Substitutions at an Antibody Interface with a DUF7718 Domain-Containing Protein

A single tyrosine stood out in the target site, the only one among its helical, strand and loop residues. It offered a broad aromatic face in a neighborhood otherwise rich in small apolar side chains and charged groups. The target was a DUF7718 domain-containing protein from an unclassified Curtobacterium, and the binder was an antibody Fv, a paired heavy-chain and light-chain variable domain. Structures and outcomes alike were computed, not measured: each verdict on binding reflects how a structure prediction model rated the interface.

Target sequence: MRLDHRLYRADGRLVDFALIVIALQLDGAWREVARVDCCHGHVHLHHEDGTVSSIGPLHRVADVAEHLDAALVRLTAYAVTIRDMRGSDD
Starting binder, heavy-chain and light-chain: VH: EVQLQQSGADLVKPGASVKLSCTASGFTITNNRMHWVKQRPEQGLEWIGRINVKKGKTKYDPKFQGKATITTDTSSNTAYLQLSSLTSEDTAVYYCASGPLGTPGNKHYWGQGTSVTVSS VL: DIQMTQSPASLSASVGETVTITCRASGNIRYHLAWYQQKQGKSPQLLVYSALFLADGVPSRFSGSGSGTQYSLKINSLQPEDFGSYYCQHNYGGSWTFGGGTKLEIK

Computed backbone of the complex, before any changes:
């Protein structure tokens, strides 16, 4: 699995981000298996099945960098649990 | 609306067997594990076991090996828990719960619980 | 086999306080941990999955933290509806192990 970062700045400030977990599939393609992004007003988790969960509100642009740090830690935890589930026959 | 609907309360005699049901609506159990959990009065949660519905594979906590049998009927979208050789220690509320295969997400659903009372 | 030790077993707190409930695993469980809330007479409800993620609809005053063998649930600014029982759960390979529970009571 790999973690891609997309950071968007305006006037030197971080105003938006996306963190994207991609995994190599059995057909040889890399596909998104999870994403955390901030879309004006909320931080979202996009699940592999296309469903979206709200992680929390984003009240100010100044809070975006703090949300990025929290998202990195959370997405690491999520990616580890997905990787381990893909490696086991449940 | 997603729901797990469990069968009604049972009053049973020691030594008998009981079969509890848990019917899903709003999703199909095939791509899920179905779990059963015991809770005695004023006590914590005890995992009984689960079934991988697609593969038909069960796993039980050692405490429930030989006591509990988990089965499914996919045509009725229902999971079952059978308890055998009942004693007073089996008096509890029994919950079913679902968990999707392949994701650790927030799509875990719980039934309302079924009260089983074993009285002599 | 992983054992889960949850503490405290009971806790008294007032509305508006912040409380922390802790769960320790006998081995590294690699974020394979959930938190559940159970109100009196109701079925358990998922609060946190993958150790750190809130389930849909759970208020942001709840948060999960930890890694390895130690995990915590924090509830900021307690509300009247937060009183009840809390359970950690290790879930791996389709198996579940619950902690012993924490009864959170109003002071």
């Amino acid at each position: 699995m790999r973690l891609d970062h997309r950071l968007y700045r305006a006037d030197g400030r971080l105003v938006d981000f996306a963190l994207i977990v991609i995994a190599l599939q059995l057909d040889g393609a890399w596909r998104e298996v999870a994403r955390v992004d901030c879309c004006h007003g909320h931080v979202h988790l996009h699940h592999e099945d296309g469903t979206v969960s709200s992680i929390g509100p984003l009240h100010r642009v100044a809070d975006v960098a703090e949300h990025l740090d929290a998202a990195l830690v959370r997405l690491t935890a999520y990616a580890v649990t997905i990787r381990d589930m893909r490696g086991s026959d449940d | 609306e997603v729901q797990l609907q469990q069968s009604g309360a049972d009053l049973v005699k020691p030594g008998a067997s009981v079969k509890l049901s848990c019917t899903a609506s709003g999703f199909t159990i095939t791509n899920n594990r179905m779990h059963w959990v015991k809770q005695r009065p004023e006590q914590g949660l005890e995992w009984i076991g689960r079934i991988n519905v697609k593969k038909g594979k069960t796993k039980y906590d050692p405490k429930f090996q030989g006591k509990a049998t988990i089965t499914t009927d996919t045509s009725s979208n229902t999971a079952y828990l059978q308890l055998s050789s009942l004693t007073s220690e089996d008096t509890a509320v029994y919950y079913c719960a679902s968990g999707p295969l392949g994701t650790p997400g927030n799509k875990h659903y719980w039934g309302q619980g079924t009260s089983v009372t074993v009285s002599s | 086999d992983i054992q889960m030790t949850q503490s405290p077993a009971s806790l008294s707190a007032s509305v508006g306080e912040t409380v922390t409930i802790t769960c320790r695993a006998s081995g590294n469980i690699r974020y394979h941990l959930a938190w559940y809330q159970q109100k009196q007479g109701k079925s358990p409800q998922l609060l946190v999955y993958s150790a750190l993620f809130l389930a849909d609809g759970v208020p942001s005053r709840f948060s999960g933290s930890g890694s390895g063998t130690q995990y915590s649930l924090k509830i900021n600014s307690l509300q009247p509806e937060d009183f009840g029982s809390y359970y950690c759960q290790h879930n791996y390979g389709g198996s579940w192990t619950f902690g012993g529970g924490t009864k959170l009571e109003i002071k």

The tyrosine was Tyr78, on a target helix whose site residues ran from Val73 to Arg86. Beside it lay strand residues such as Leu45 and His47, and beyond the helix came an acidic tail, Asp89 and Asp90. Residues are numbered sequentially along each chain, not by an antibody scheme. The starting design had no confidently predicted placement on the target, so its contacts could not be described. Each candidate below was compared with the working design, the best found up to that point.

1. Candidate with heavy-chain threonine 103 to serine, in CDR-H3: predicted to be a comparable binder to the working design. Ser103 only grazed the target's Met85. The two side chains are both small and polar, which may be why so little changed. The working design stayed as it was.

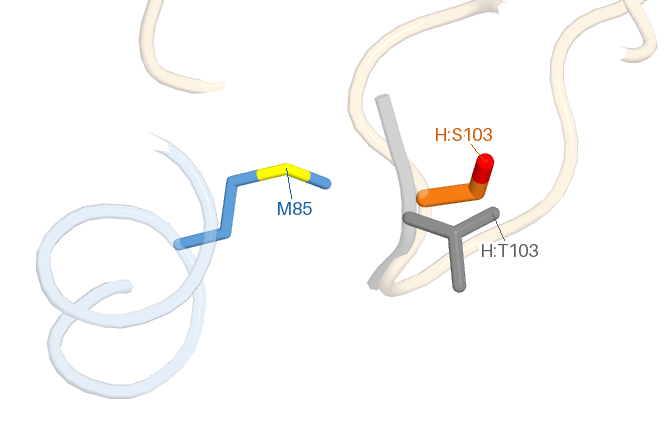
Heavy-chain threonine 103 to serine near the target's Met85, with the old side chain in gray, the new one in orange and target residues in blue. Each close-up shows one of several predicted models, with close polar atoms joined by dashes; the text goes by what most predictions agree on, which may be fewer bonds.

2. My guess is that heavy-chain threonine 103 to isoleucine, together with heavy-chain glycine 105 to aspartate, left predicted binding unchanged. Both positions are in CDR-H3. Ile103 made only slight contact with the target's Glu48 and Met85, and Asp105 found no lasting partner. With so little contact, neither side chain probably had much influence. The working design was kept.

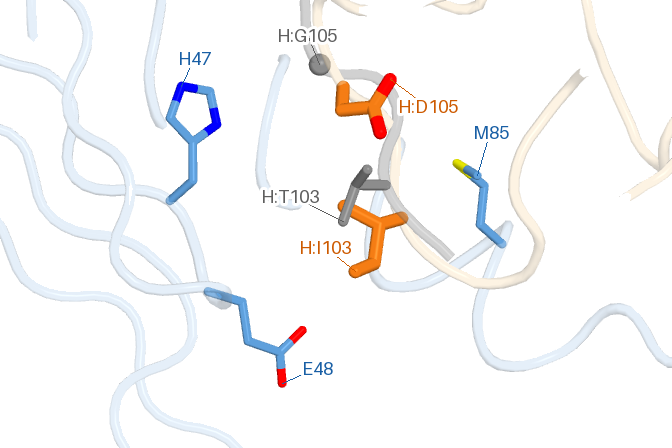
Heavy-chain threonine 103 to isoleucine and glycine 105 to aspartate, with the target's His47, Glu48 and Met85.

3. This candidate carried heavy-chain glycine 102 to lysine, in CDR-H3, and light-chain leucine 52 to tryptophan, in CDR-L2, and it was predicted to outperform the working design. The side chain of Lys102 hydrogen-bonded to the backbone of the target's Ser88. Trp52 lay against Val73, Arg74 and Ala77, and its backbone hydrogen-bonded to Arg74. The broad aromatic ring probably suited that helix surface, but the two substitutions came together, so neither could be credited alone. This candidate became the working design.

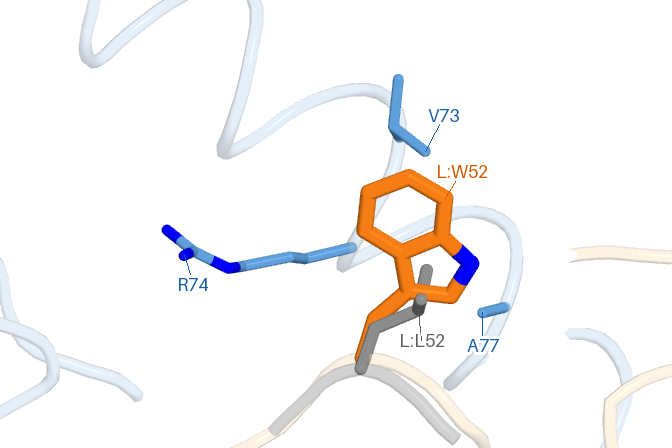
Light-chain leucine 52 to tryptophan beside the target's Val73, Arg74 and Ala77.

4. If heavy-chain proline 100 to histidine and light-chain tyrosine 31 to aspartate were introduced together, binding would be expected to weaken. Before the change, Pro100, in CDR-H3, had brushed Met85, while Tyr31, in CDR-L1, had rested against the target's Ala77 and Val80. Neither replacement could be placed with confidence. Losing the tyrosine's aromatic ring probably cost apolar contact, though the pair was not separated. The working design was retained.

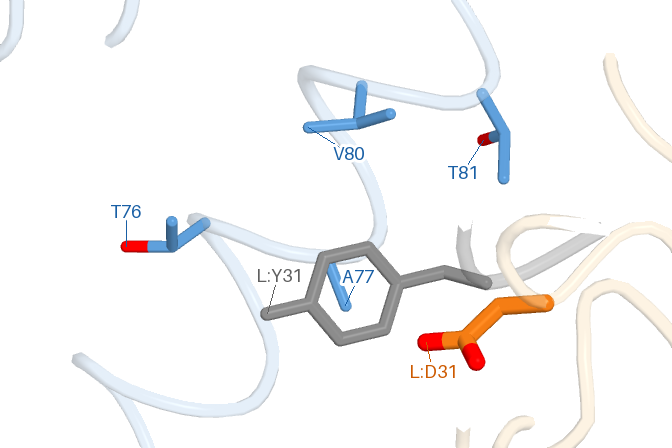
Light-chain tyrosine 31 to aspartate, with the target's Thr76, Ala77, Val80 and Thr81.

5. Note re heavy-chain threonine 103 to arginine: predicted affinity for the target stayed about as it was. Thr103 had made faint contact with the target's Tyr78, Ile82 and Met85. Arg103 instead formed a salt bridge with the target's Asp49, a natural match of opposite charges. That new contact brought no predicted gain in this setting, and the contacts do not say why. The working design did not change.

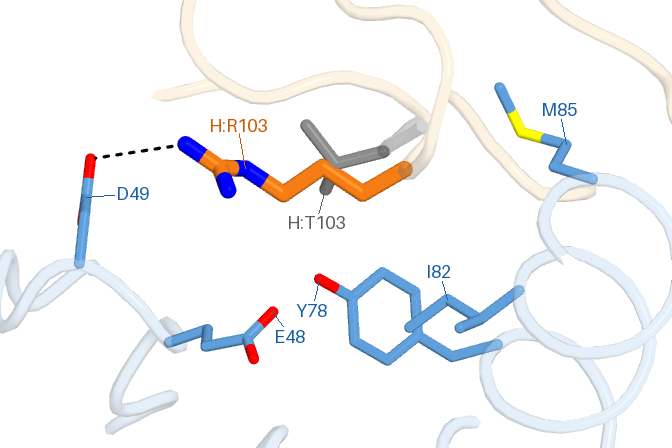
Heavy-chain threonine 103 to arginine, with the target's Glu48, Asp49, Tyr78, Ile82 and Met85.

6. With light-chain tryptophan 52 to leucine, predicted binding held steady. Leu52 still lay against the target's Val73, Arg74 and Ala77, though the backbone hydrogen bond to Arg74 was gone. Elsewhere, light-chain Tyr31 lost its contact with Val80, while heavy-chain Asn52 and Asn106 gained hydrogen bonds to the Asp90 backbone and to His47. Both side chains are apolar, which probably let either serve here. Because leucine was the original residue, this result also cautioned against crediting tryptophan with the earlier gain. The working design kept Trp52.

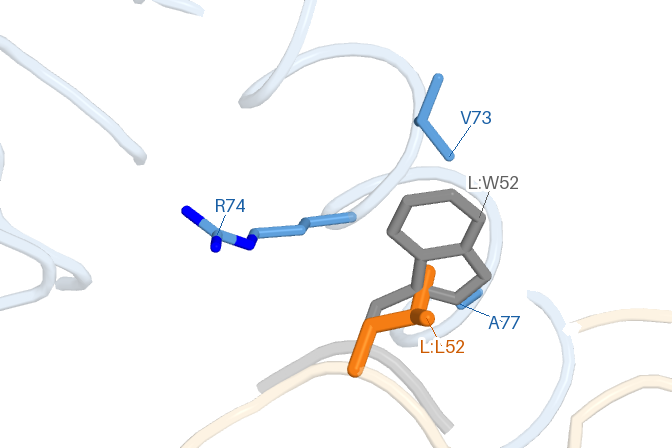
Light-chain tryptophan 52 to leucine beside the target's Val73, Arg74 and Ala77.

7. Candidate with heavy-chain arginine 50 to asparagine, in CDR-H2: again predicted to be comparable to the working design. Arg50 had formed a salt bridge with the target's Asp90, whereas Asn50 held no steady contact. Meanwhile, the side chain of heavy-chain Lys55 gained a hydrogen bond to the backbone of Asp89. That new contact to the acidic tail may have offset the lost charge pair. Arg50 remained in the working design.

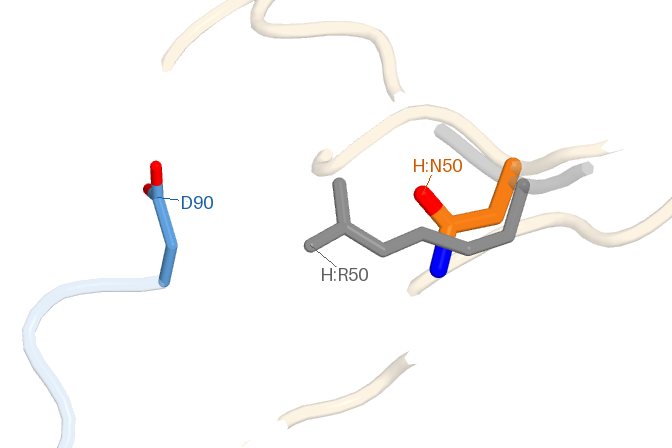
Heavy-chain arginine 50 to asparagine near the target's Asp90.

8. My guess is that light-chain tyrosine 31 to isoleucine, combined with light-chain tryptophan 52 to arginine, weakened binding, and the predicted loss was large. Tyr31 had rested against the target's Ala77 and Val80, and Trp52 against Val73, Arg74 and Ala77. Neither new residue had a confident placement. Arginine probably fared poorly beside the like-charged Arg74, but the two changes were not tested apart. The working design stood.

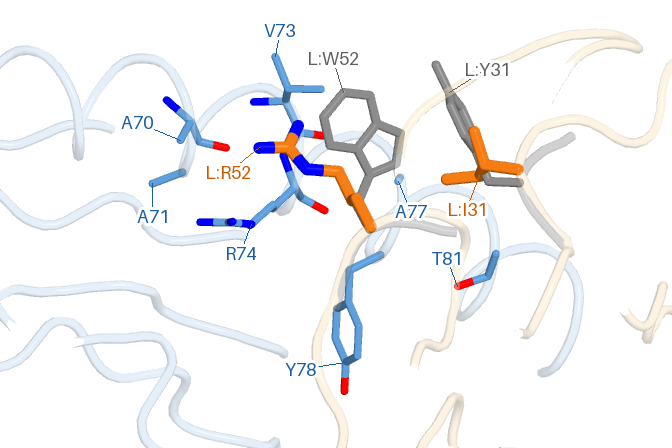
Light-chain tyrosine 31 to isoleucine and tryptophan 52 to arginine, laid onto the earlier design's pose, with target residues including Val73, Arg74, Ala77 and Tyr78.

9. This candidate carried light-chain tyrosine 49 to threonine, at a framework position, and was predicted to match the working design. Tyr49 had lain against the target's Tyr78, while Thr49 only skimmed His47. Light-chain Trp52 also lost its contacts with Val73, Arg74 and Ala77. On the heavy-chain side, Asn52, Lys55 and Thr103 gained hydrogen bonds to the Asp90 backbone, the Asp89 backbone and Glu48. These polar gains may have balanced the lost apolar contact. The working design was unchanged.

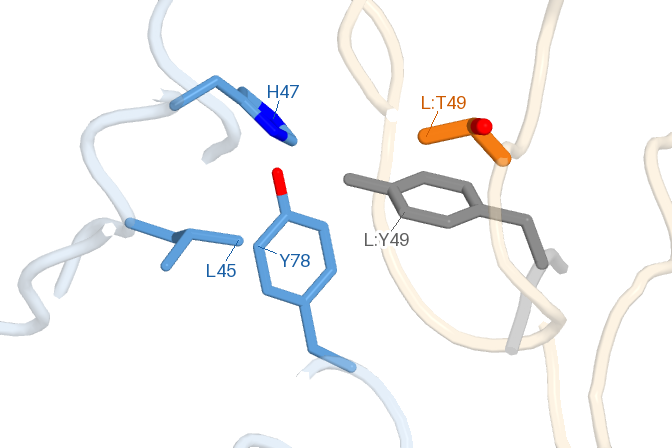
Light-chain tyrosine 49 to threonine, with the target's Leu45, His47 and Tyr78.

10. If light-chain histidine 32 to asparagine, in CDR-L1, were introduced, binding would be expected to improve. His32 had touched the target's Thr81 and Asp84 and hydrogen-bonded to Asp84. Asn32 kept the hydrogen bond and the contact with Thr81. Nearby, light-chain Ser50 came to rest against Tyr78. Heavy-chain Lys102 exchanged its bond to the Ser88 backbone for one from its own backbone to Arg86, and heavy-chain Arg33 lost a bond to the Asp90 backbone. Asparagine's smaller polar side chain may have fitted better, though the contacts do not settle it. This candidate became the working design.

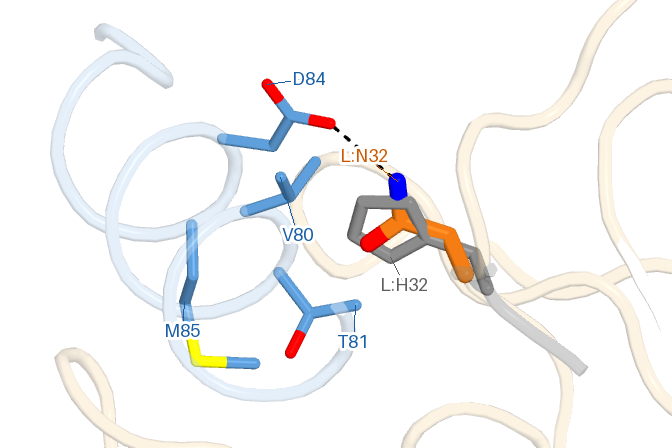
Light-chain histidine 32 to asparagine, with the target's Val80, Thr81, Asp84 and Met85.

11. Note re heavy-chain proline 104 to isoleucine, in CDR-H3: predicted affinity was left about as it was. Pro104 had lain against the target's Tyr78, Thr81, Ile82 and Met85, and Ile104 kept all but Tyr78. Light-chain Tyr49 gained contact with Leu45. Both side chains are apolar, which probably explains the tolerance. Pro104 was kept.

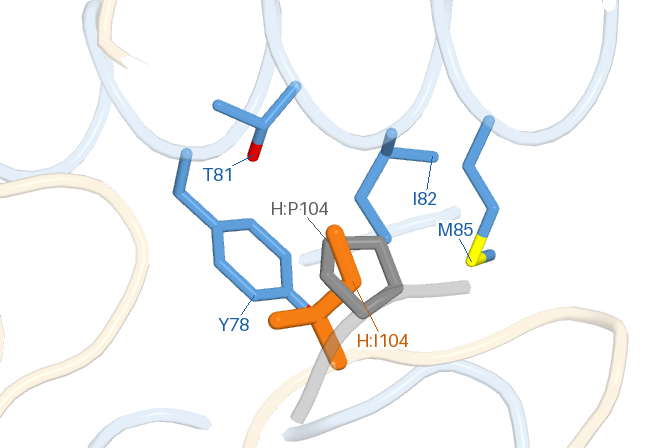
Heavy-chain proline 104 to isoleucine, with the target's Tyr78, Thr81, Ile82 and Met85.

12. With light-chain phenylalanine 53 to leucine, in CDR-L2, predicted binding improved. Phe53 had touched the target's Leu45, Arg74, Leu75 and Tyr78, while Leu53 kept only Arg74 and Tyr78. Light-chain Ser50 also lost its contact with Tyr78. The gain therefore came with fewer contacts, and the contacts do not explain it. The candidate became the working design.

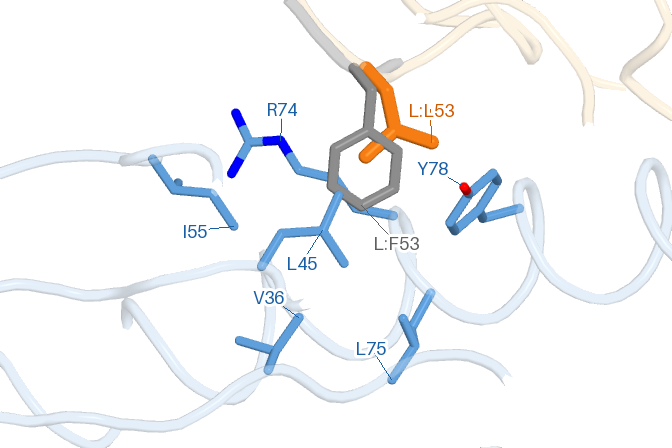
Light-chain phenylalanine 53 to leucine, with target residues including Leu45, Arg74, Leu75 and Tyr78.

13. Candidate with heavy-chain threonine 103 to arginine, now alongside light-chain Asn32 and Leu53: predicted to be a stronger binder than the working design. Thr103 had scarcely reached the target's Glu48 and Met85. Arg103 formed a salt bridge with Asp49, hydrogen-bonded to His47 and Tyr78, and lay against His47, Tyr78 and Ile82. Heavy-chain Arg33, Asn52 and Lys55 also gained hydrogen bonds to the backbone of the acidic tail, although Asn52 gave up one to the Asp90 side chain. Arginine's length and positive charge probably suited this mixed polar and aromatic patch. This candidate became the working design.

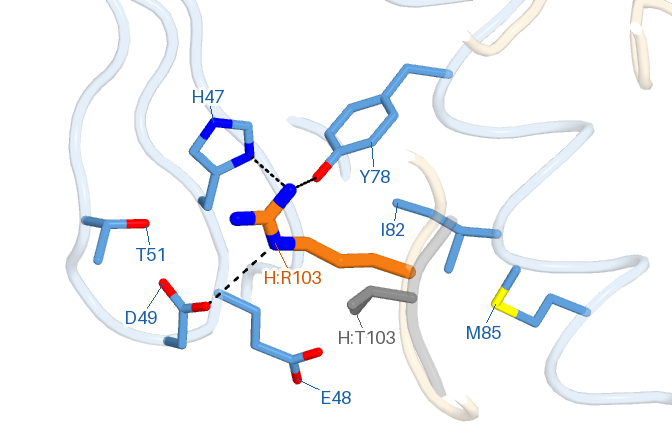
Heavy-chain threonine 103 to arginine, with target residues including His47, Asp49, Tyr78 and Ile82.

14. My guess is that heavy-chain asparagine 52 to lysine, in CDR-H2, left predicted binding unchanged. Asn52 had hydrogen-bonded to the backbone of the target's Asp90 and lain against that residue. Lys52 kept the contact and added a salt bridge with Asp89. However, heavy-chain Arg33 and Lys55 lost their bonds to the tail backbone, and Arg103 drew away from Tyr78 while gaining a hydrogen bond to Thr51. Light-chain Tyr92 also met Ser88. The favorable new charge pair was probably offset by these losses. Asn52 was retained.

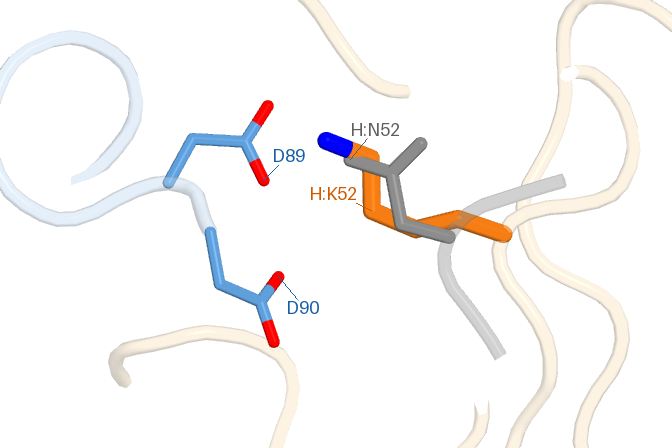
Heavy-chain asparagine 52 to lysine, with the target's Asp89 and Asp90.

15. This candidate carried heavy-chain lysine 102 to arginine and light-chain asparagine 32 to tyrosine, and it was predicted to underperform the working design by a wide margin. Arg102 kept the backbone hydrogen bond to the target's Arg86, but its side chain now pressed against that residue. Tyr32 kept the hydrogen bond to Asp84 and touched both Thr81 and Asp84. Heavy-chain Lys55 lost its bond to the Asp89 backbone, and Arg103 its contact with Tyr78. Like charges at Arg102 and Arg86 probably repelled, but the share owed to each substitution remained unknown. The working design was kept.

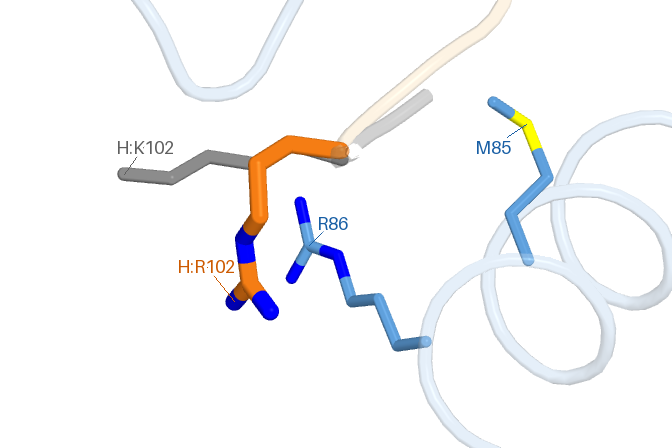
Heavy-chain lysine 102 to arginine, with the target's Met85 and Arg86.

16. If light-chain asparagine 32 to alanine were introduced, binding would be expected to weaken. Asn32 had hydrogen-bonded to the target's Asp84 and lain against Thr81, while Ala32 merely grazed Thr81. Heavy-chain Arg33, Asn52 and Lys55 lost hydrogen bonds to the tail backbone, though Arg33 gained a salt bridge with Asp90. Alanine's side chain cannot hydrogen-bond, a likely part of the cost. Asn32 stayed in the working design.

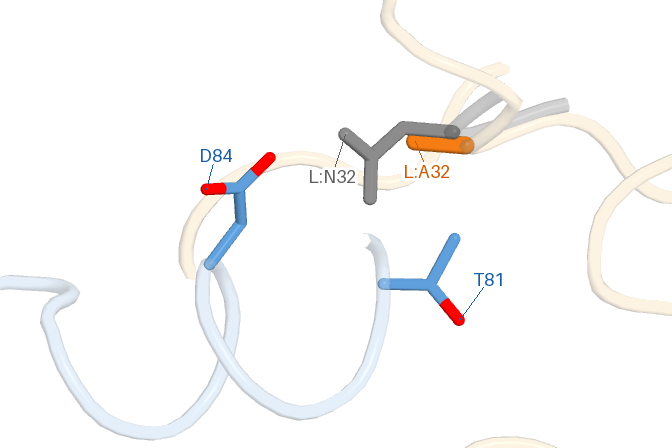
Light-chain asparagine 32 to alanine, with the target's Thr81 and Asp84.

17. Note re heavy-chain asparagine 32 to serine, in CDR-H1, with heavy-chain threonine 58 to isoleucine, in CDR-H2: predicted affinity stayed about the same. Neither position held a steady contact with the target before or after the change. That distance from the interface probably explains the small effect. The working design was unchanged.

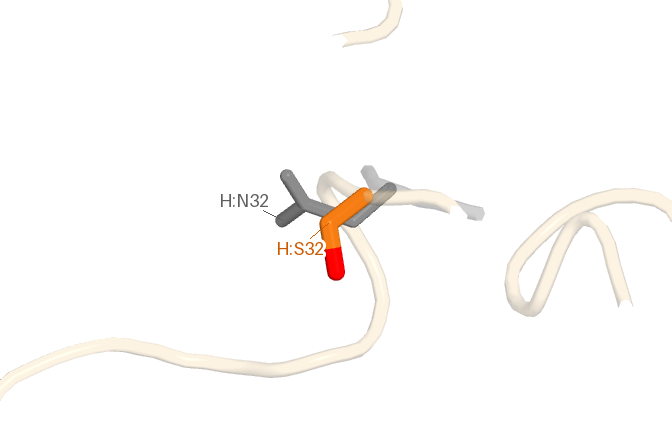
Heavy-chain asparagine 32 to serine, with no target residue close enough to be drawn.

The best design overall was the candidate from trial 13. It differed from the start by heavy-chain Lys102 and Arg103 and light-chain Asn32, Trp52 and Leu53. It was predicted to bind far better than the starting design, with moderate confidence in the modelled interface.

Final binder, heavy-chain and light-chain: VH: EVQLQQSGADLVKPGASVKLSCTASGFTITNNRMHWVKQRPEQGLEWIGRINVKKGKTKYDPKFQGKATITTDTSSNTAYLQLSSLTSEDTAVYYCASGPLKRPGNKHYWGQGTSVTVSS VL: DIQMTQSPASLSASVGETVTITCRASGNIRYNLAWYQQKQGKSPQLLVYSAWLLADGVPSRFSGSGSGTQYSLKINSLQPEDFGSYYCQHNYGGSWTFGGGTKLEIK

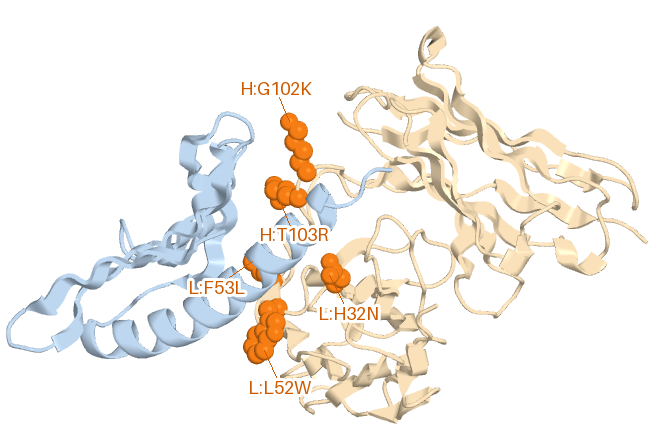
The whole final complex, with the target in pale blue, the binder in pale orange and the side chains that differ from the start as orange spheres.

What this target wants from a binder

Along the target's helix, the predictions favor an apolar light-chain surface. Position 52 accepted tryptophan or leucine beside Val73, Arg74 and Ala77, while arginine appeared only in a pair that did far worse. Tyrosine 31 looks worth keeping against Ala77 and Val80, since both pairs that replaced it lost ground, though neither isolated it. At position 53, leucine was favored over phenylalanine for reasons the contacts leave open.

Light-chain position 32 favors a compact side chain that can hydrogen-bond to Asp84. Asparagine was preferred to histidine and to alanine, and tyrosine failed only in company with another change.

On the heavy-chain, arginine 103 is favored near His47, Asp49 and Tyr78, but its benefit depended on the surrounding sequence: the same substitution made no difference in an earlier background. Position 104 favors an apolar residue, proline or isoleucine. Lysine 102 belonged to an improved pair, and arginine there is a doubtful choice so close to Arg86.

The acidic tail suits the polar and positively charged heavy-chain residues Arg33, Arg50, Asn52, Lys55 and Lys57. Single changes at positions 50 and 52 were tolerated, so no one contact at those two positions appears decisive. The predictions advise against placing added positive charge beside Arg74 or Arg86, and against giving up the hydrogen bond to Asp84.